The target is a DsrE/DsrF-like family protein from the Terrabacteria group, possibly just one domain of it. The site centres on a helix rich in small and hydrophobic residues and the loop and strand that follow it, with charged side chains nearby.

Target sequence: MAKIAFWITAGPDQPLKALSGLRLAQRLRTTRDQKDVQVYLFGPGVGLTTDSNPQIQEVLKDLREAAVPVHACPANVKQLGLDEAAVLATGVALRPAGEVLLELVDQGYQVVGV

Starting antibody Fv: VH: QVQLQESGPGLVKPSETLSLTCTVSGGSIGSLSYIWGWIRQPPGKGLEWIGSIFAKGFAFYNPSLKSRVTISVDTSKNQFSLKMNSMTAADTAVYYCARKSYAKIDEEEGTVVWYFAYWGQGTLVTVSS VL: QSALTQPPSVSGAPGQRVAISCTGSSAKIRASDYIHWYQQLPRTAPKLLIYGNSNRASGVPDRFSGSQSGTSASLVITGLQPEDEADYFCQSYNQNNFLSVFGTGTKVTVL

Predicted structure:
Amino acid sequence: MAKIAFWITAGPDQPLKALSGLRLAQRLRTTRDQKDVQVYLFGPGVGLTTDSNPQIQEVLKDLREAAVPVHACPANVKQLGLDEAAVLATGVALRPAGEVLLELVDQGYQVVGV
Amino acid sequence: QVQLQESGPGLVKPSETLSLTCTVSGGSIGSLSYIWGWIRQPPGKGLEWIGSIFAKGFAFYNPSLKSRVTISVDTSKNQFSLKMNSMTAADTAVYYCARKSYAKIDEEEGTVVWYFAYWGQGTLVTVSS
Amino acid sequence: QSALTQPPSVSGAPGQRVAISCTGSSAKIRASDYIHWYQQLPRTAPKLLIYGNSNRASGVPDRFSGSQSGTSASLVITGLQPEDEADYFCQSYNQNNFLSVFGTGTKVTVL
């Protein structure tokens, strides 16, 4: 069984790039039956959480329904000027990037940058 | 001051469905700052988390109960509800509704945790023929 | 469902120190988990005491403290008071999947 983490830096200004990474993560879990799939939103990628693009919101919903963990960087929430309550209300956990990256490496995840 | 009040039947027959409602006053269930949950406690025993729901309708459930539990939000009535199918005697318990709040536990790193800050008074549900 | 194991009861005289352990079977307390503690007085709903391993909730006296190490967490009450007689529950919260697990509960008796 593969352990794959998607490190998403593409923001709402690169919607095809972001959607491609997020849909691949969802399909690995649902179509390829990989149980150890995670998503981490970093930098501009944190902006996806509250973006109005319905395709982005749909894939984030599908990830939640597939039980794929989605985390976001709290420092980037602040840097992007996002409403913290609005970000949390989308069902993402706020965890520091350094903590998550080291945890993923320690657990044997392959980290894929998008 | 937020207050939560459970309502529903105190007696349910085996194999039937439990339906409980939590009415929220002194606050809005539509607030993005909070998560709403159901917890139960069999008489003389410990607490068991049933599930939680975000204001936007995304729910998370205890895996041991997930197949028979549904939690929903009705923002127009300022309520959230629990349905639990296929009740048995083992489901006899006091059922609590509660509101989760979050806090930053590290201001520099920004780590956030969620906890059950406000609880209803609880309602006893007995499963008996 | 898995539960966190707590001793069924602990006791102490007024002014003494008591400690309540909270232990996961098969690594239920992970590095990504945070431990909360709740006090439940007789015939009442639980009340938050400690969140995020060691942070006291508003209005909680400093004689209550929490800590976490490895697969175990601890609630310590120093200067035990008669009003501390209650049931105490730990709760783990998993940041990765939002799952919550409560402990089995501990009755504190003040002698």
């Amino acid at each position: 069984m593969a352990k794959i983490a998607f490190w998403i830096t593409a923001g709402p200004d690169q919607p095809l790039k972001a959607l491609s990474g997020l849909r691949l993560a969802q399909r690995l879990r649902t179509t390829r039956d990989q149980k150890d799939v995670q998503v981490y939103l970093f930098g501009p990628g944190v902006g996806l959480t509250t973006d109005s693009n319905p395709q982005i919101q749909e894939v984030l919903k599908d990830l939640r329904e597939a039980a794929v963990p989605v985390h976001a960087c709290p420092a980037n929430v602040k840097q992007l000027g996002l409403d913290e309550a609005a970000v949390l209300a989308t069902g993402v956990a706020l965890r520091p990037a350094g903590e998550v990256l080291l945890e993923l490496v320690d657990q044997g995840y392959q980290v894929v940058g998008v | 001051q937020v207050q939560l009040q459970e309502s529903g039947p105190g007696l349910v027959k085996p194999s039937e469905t439990l339906s409980l409602t939590c009415t929220v006053s002194g606050g809005s269930i539509g607030s993005l700052s909070y998560i709403w949950g159901w917890i139960r406690q069999p008489p003389g025993k410990g607490l068991e988390w049933i599930g939680s729901i975000f204001a936007k309708g995304f729910a998370f459930y205890n895996p041991s109960l997930k197949s028979r539990v549904t939690i929903s939000v009705d923002t127009s009535k300022n309520q959230f509800s629990l349905k639990m199918n296929s009740m048995t005697a083992a489901d006899t318990a006091v059922y609590y509704c509660a509101r989760k709040s979050y806090a930053k536990i590290d201001e520099e790193e920004g780590t956030v945790v969620w906890y059950f800050a406000y609880w209803g008074q609880g309602t006893l549900v007995t499963v008996s023929s | 469902q898995s539960a966190l194991t707590q001793p069924p009861s602990v006791s102490g005289a007024p002014g003494q120190r008591v400690a309540i352990s909270c232990t996961g079977s098969s690594a239920k307390i992970r590095a990504s988990d945070y431990i909360h503690w709740y006090q439940q007085l007789p015939r009442t709903a639980p009340k938050l005491l400690i969140y995020g391993n060691s942070n006291r909730a508003s209005g909680v006296p400093d004689r209550f403290s929490g800590s976490q190490s490895g697969t175990s967490a601890s609630l310590v009450i120093t200067g035990l008071q008669p009003e501390d007689e209650a049931d105490y529950f730990c709760q783990s919260y998993n940041q990765n999947n939002f799952l919550s697990v409560f402990g089995t509960g501990t009755k504190v008796t003040v002698l």

H: and L: mark the binder's heavy and light chains, and unprefixed residues belong to the target. Numbering runs sequentially along each chain. Every structure and outcome here is computed, and none has been confirmed by experiment. Each mutant is built on, and compared with, the best so far, called the working design.

## Mutant 1

Problem: H:Leu32 in CDR-H1 rests on Ala85, Ala86 and Ala89. In CDR-H3, H:Lys104 forms a salt bridge with Glu84, and H:Gly110 grazes Pro74 and Leu94. How do H:L32I, H:K104S and H:G110I alter recognition of the target?

Solution: Predicted recognition worsens sharply, and no reliable pose emerges. Serine cannot keep the salt bridge, a plausible cost, but either isoleucine could also be responsible.

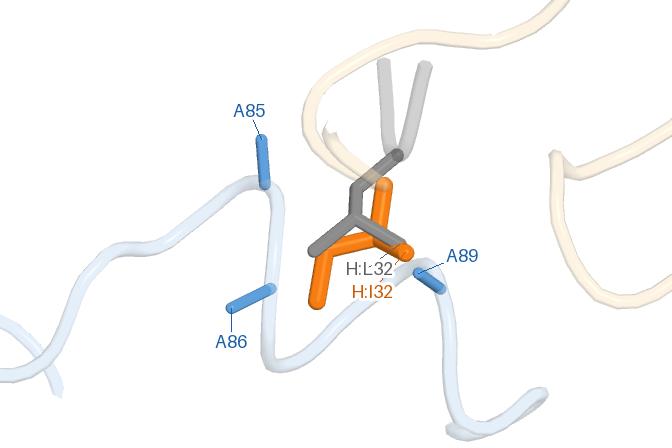
H:L32I beside Ala85, Ala86 and Ala89, with the old side chain gray, the new one orange and target residues blue. Here and below, any dashes link polar atoms that lie close in one sampled model; the text goes by what most predictions agree on, which may be fewer bonds.

## Mutant 2

Problem: H:Lys56 in CDR-H2 brushes Ala89, and L:Ser32 in CDR-L1 brushes Arg95 and Glu103. What happens to binding with H:K56Y and L:S32K?

Solution: Predicted binding falls steeply, leaving the placement uncertain. Such light contacts explain little, though a new lysine might be repelled by Arg95.

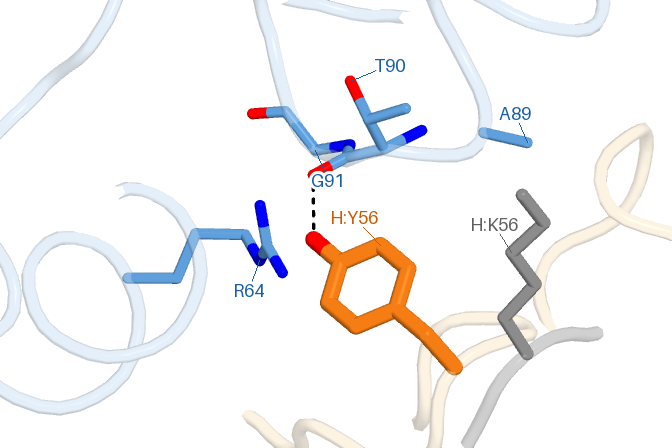
H:K56Y with Arg64, Ala89, Thr90 and Gly91.

## Mutant 3

Problem: H:Leu32 covers the three alanines, H:Phe54 in CDR-H2 lies against Ala89 and Gly91, and H:Glu109 in CDR-H3 leans on Pro96. Do H:L32D, H:F54Y and H:E109N leave binding increased, decreased or unchanged?

Solution: Greatly decreased, in the prediction, with no dependable complex. Burying a carboxylate or hydroxyl against a nonpolar surface is probably costly, although no swap is tested alone.

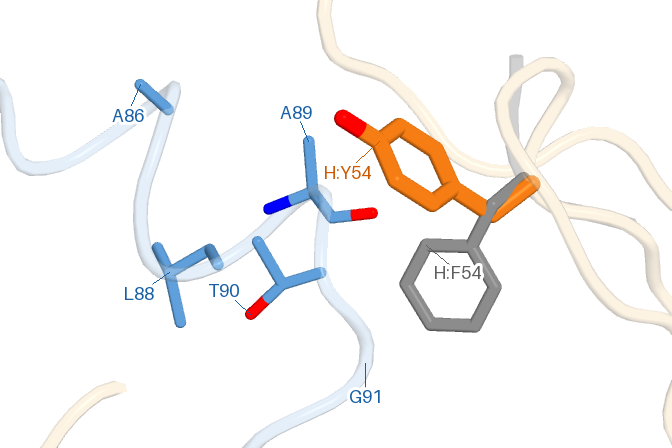
H:F54Y overlaid on the working design's pose, near Leu88, Ala89 and Gly91.

## Mutant 4

Problem: H:Leu32 sits on the helix alanines, while H:Gly110 only skims Pro74 and Leu94. Would one expect a mutant with H:L32D and H:G110S to bind less well than the working design?

Solution: Yes, far weaker binding is expected, and the pose is unresolved. Aspartate appears in a second setback, suggesting the alanines need a nonpolar partner, but losing glycine's flexibility may also matter.

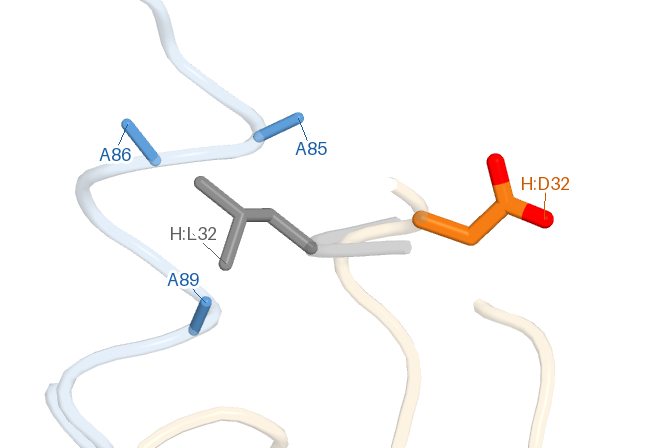
H:L32D facing Ala85, Ala86 and Ala89.

## Mutant 5

Problem: H:Ser33 in CDR-H1 just reaches Ala85, and H:Tyr102 in CDR-H3 presses on Leu88. Do H:S33K and H:Y102F reduce affinity?

Solution: No, predicted affinity seems steady, and the working design stays. H:Lys33 packs against Ala85, and H:Phe102 meets Glu84, Ala85 and Leu88. The ring probably matters more than its hydroxyl, and the added contacts bring no clear gain.

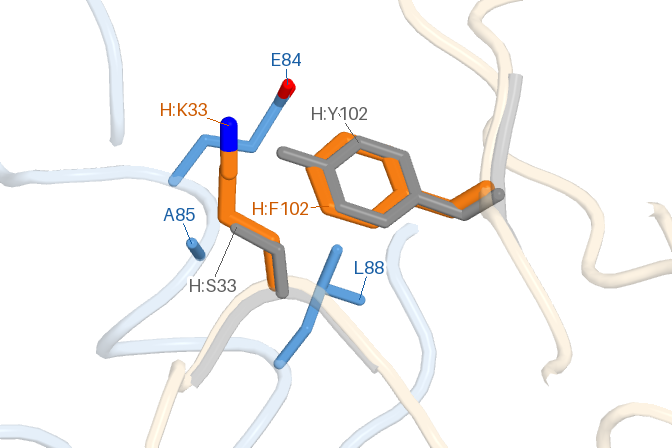
H:Y102F and H:S33K with Glu84, Ala85 and Leu88.

## Mutant 6

Problem: In CDR-H2, H:Phe54 covers Ala89 and Gly91, and H:Phe58 lies against Arg64. L:Ser32 lightly touches Arg95 and Glu103. How do H:F54T, H:F58L and L:S32N affect the bound state?

Solution: The modelled bound state is strongly destabilised, with no trustworthy pose. Removing two rings likely sacrifices broad, flat packing, though the light-chain swap may contribute.

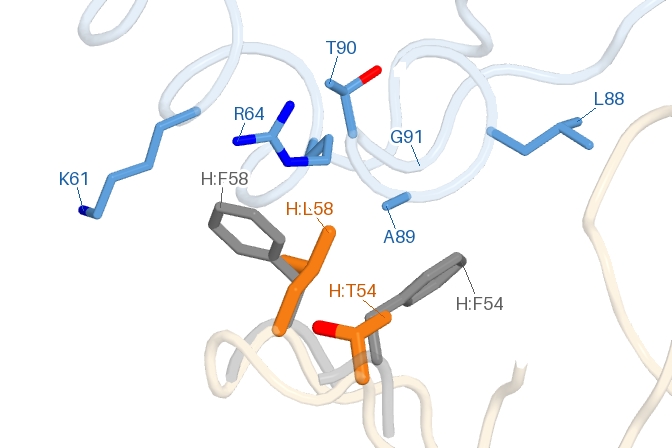
H:F58L and H:F54T overlaid on the working design's pose, near Lys61, Arg64, Ala89 and Gly91.

## Mutant 7

Problem: H:Phe58 contacts Arg64, and H:Tyr102 contacts Leu88. L:Asn96 in CDR-L3 rests on His71 and hydrogen-bonds to it and Arg95. How does recognition change with H:F58L, H:Y102F and L:N96Q?

Solution: Computed recognition is much worse, and the binder has no clear placement. H:Y102F was tolerated in mutant 5, so suspicion falls on the lost ring beside Arg64 or on glutamine overreaching asparagine's partners.

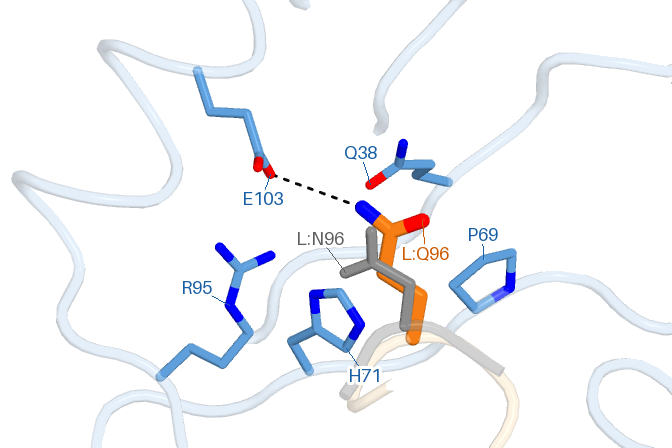
L:N96Q with Pro69, His71 and Arg95.

## Mutant 8

Problem: Neither H:Lys100 in CDR-H3 nor L:Lys28 in CDR-L1 has a lasting contact with the target. What happens to binding with H:K100L and L:K28N?

Solution: Predicted binding increases, and this becomes the working design. Neither replacement holds a target contact, so the cause looks indirect. Shedding two positive charges might settle the loops or ease repulsion from the site's basic residues.

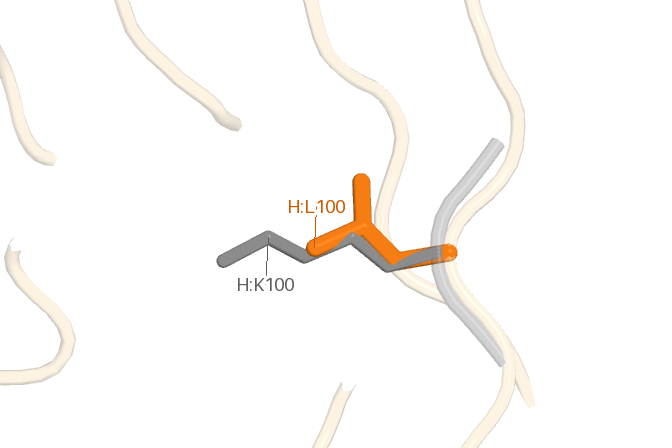
H:K100L, with no target residue close enough to draw.

## Mutant 9

Problem: H:Lys56 grazes Ala89, and H:Lys104 pairs with Glu84. With H:K56N and H:K104Q, is binding increased, decreased or unchanged?

Solution: Predicted binding is heavily decreased, without a credible pose. Glutamine, like serine earlier, lacks the charge to pair with Glu84. That is a likely cause, but both mutants replacing H:Lys56 also fare badly.

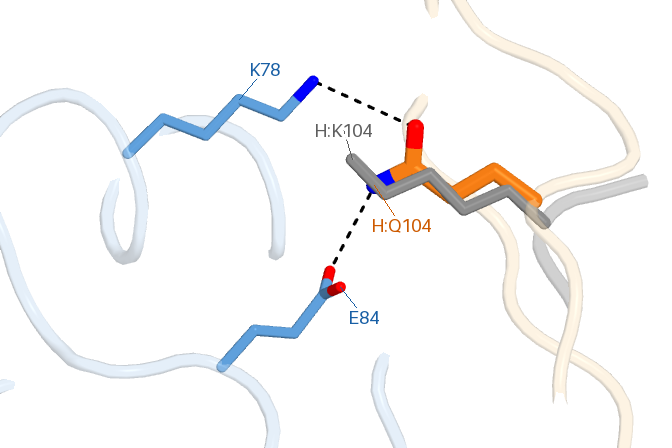
H:K104Q near Lys78 and Glu84.

## Mutant 10

Problem: H:Phe58 now lies against Arg64 and Thr90, and H:Gly110 skims Pro74 and Leu94. H:Val112 in CDR-H3 nestles against Leu88 and Leu94, with a backbone-to-backbone hydrogen bond to the latter. Should H:F58W, H:G110D and H:V112H be expected to weaken binding?

Solution: Yes, much weaker binding is anticipated, and no convincing complex forms. All three residues grow, and two add polarity near leucines, so crowding or poor burial could be responsible.

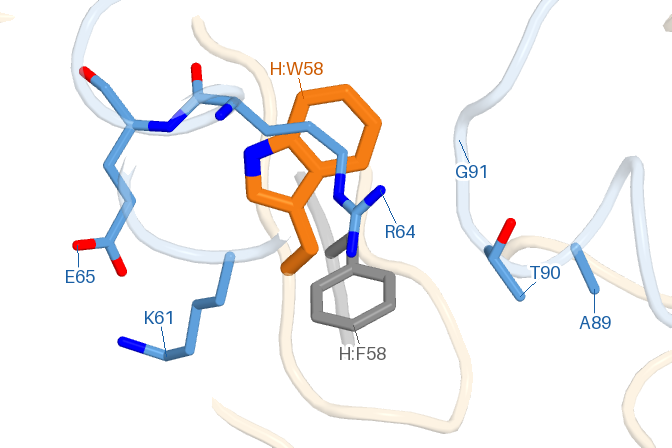
H:F58W among Lys61, Arg64, Glu65 and Thr90.

## Mutant 11

Problem: H:Leu32 covers the alanines, H:Tyr102 touches Leu88, and H:Val112 meets Leu88 and Leu94 while bonding to the Leu94 backbone. Do H:L32W, H:Y102H and H:V112F lower affinity?

Solution: Yes, computed affinity drops markedly, and the pose is uncertain. Tryptophan and phenylalanine are hydrophobic but may be too bulky here, while histidine offers Leu88 a more polar ring. Their effects cannot be separated.

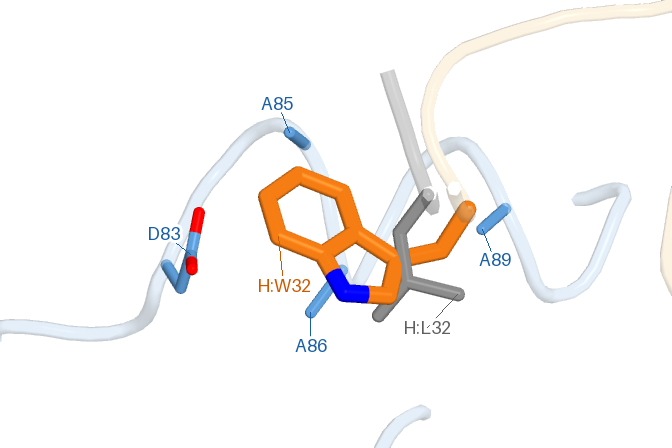
H:L32W beside Asp83, Ala85, Ala86 and Ala89.

## Mutant 12

Problem: H:Ile105 in CDR-H3 has no persistent target contact, and L:Arg30 in CDR-L1 just reaches Gln107. What is the impact of H:I105V and L:R30G on the bound state?

Solution: The bound state is predicted to be stabilised, so both swaps are kept. Neither new residue steadily touches the target. Elsewhere, H:Phe58 gains Gly91, L:Asn96 gains Pro69, and L:Ser32 now bonds to Glu103 through backbone, while L:Gln95 loses a hydrogen bond to Glu99. The loops may be resettling into a better fit.

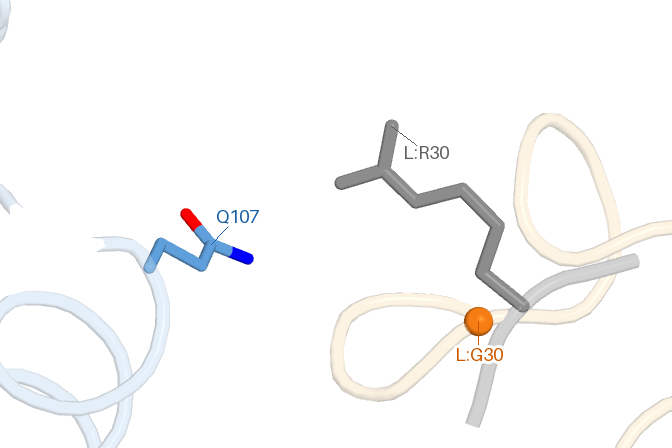
L:R30G near Gln107.

## Mutant 13

Problem: H:Gly30 in CDR-H1, L:Ile29 in CDR-L1 and L:Tyr93 in CDR-L3 all lack steady target contacts. How do H:G30S, L:I29F and L:Y93W alter recognition?

Solution: Modelled recognition improves, and all three join the working design. The new residues also make no lasting contact, while L:Ser32 loses its backbone bond to Glu103 and L:Asn96 stops packing against His71. Contacts do not explain the gain; firmer support within the loops is one possibility.

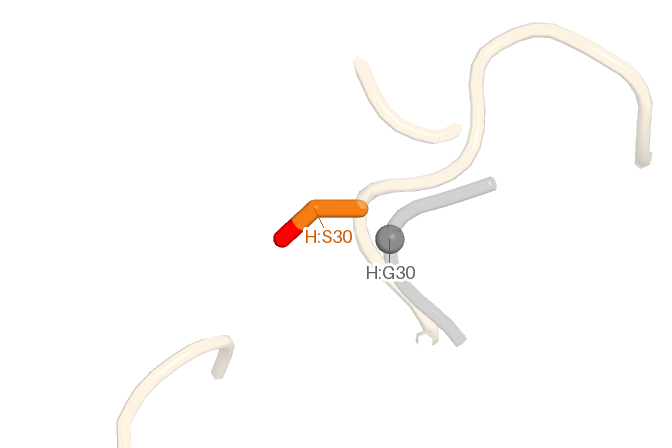
H:G30S, with no target residue near enough to show.

## Mutant 14

Problem: H:Ser33 brushes Ala85, and H:Ala55 in CDR-H2 has no stable target contact. What happens to binding with H:S33A and H:A55P?

Solution: Predicted binding stays about the same, and neither swap is kept. H:Ala33 still brushes Ala85, and H:Pro55 makes no steady contact. Both positions appear peripheral enough to accept these changes.

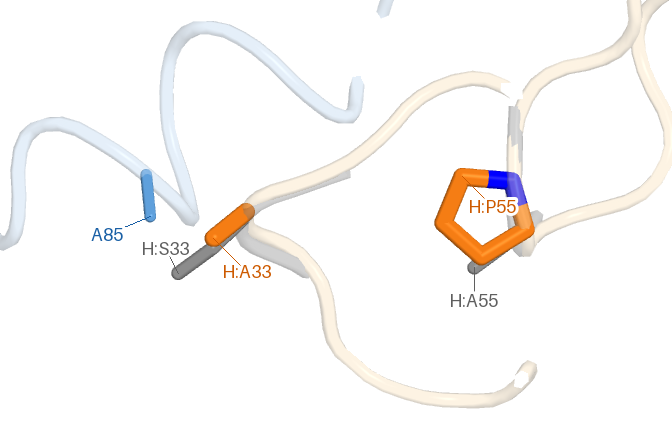
H:S33A and H:A55P, with Ala85.

## What the target wants

The best design is mutant 13, carrying H:G30S, H:K100L, H:I105V, L:K28N, L:I29F, L:R30G and L:Y93W. Its predicted binding is far better than the start's, and its interface is modelled with confidence.

Final sequences: VH: QVQLQESGPGLVKPSETLSLTCTVSGGSISSLSYIWGWIRQPPGKGLEWIGSIFAKGFAFYNPSLKSRVTISVDTSKNQFSLKMNSMTAADTAVYYCARLSYAKVDEEEGTVVWYFAYWGQGTLVTVSS VL: QSALTQPPSVSGAPGQRVAISCTGSSANFGASDYIHWYQQLPRTAPKLLIYGNSNRASGVPDRFSGSQSGTSASLVITGLQPEDEADYFCQSWNQNNFLSVFGTGTKVTVL

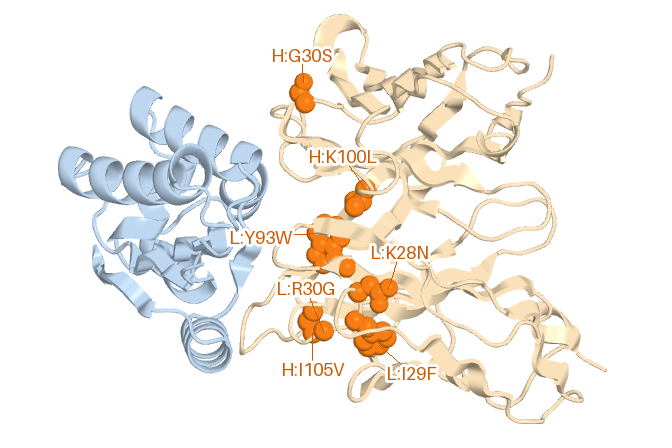
The final complex, with the target pale blue, the binder pale orange and side chains that differ from the start as orange spheres.

The predictions favor a closely fitted hydrophobic centre: H:Leu32 on Ala85, Ala86 and Ala89, compact H:Val112 against Leu88 and Leu94 with its backbone bond, and aromatic H:Tyr102 and H:Trp114 on Leu88. Phenylalanine appears acceptable at H:102. Flat rings also suit H:Phe54 on Ala89 and Gly91, L:Phe98 on Gly91 and Ala93, and H:Phe58 on Lys61 and Arg64.

Around this centre, they favor positive H:Lys104 opposite Glu84 and the short amide of L:Asn96, which bonds to His71 and rests on Pro69. H:Glu109 against Pro96 and L:Gln95 against Arg95 complete the interface.

The modelling argues against adding charge or bulk to the centre, shrinking the CDR-H2 rings, breaking the salt bridge, or replacing H:Gly110, H:Lys56 or L:Ser32, although each warning rests on combined swaps. It favors preserving the contact residues and varying loop positions with little or no target contact, where every predicted gain arises.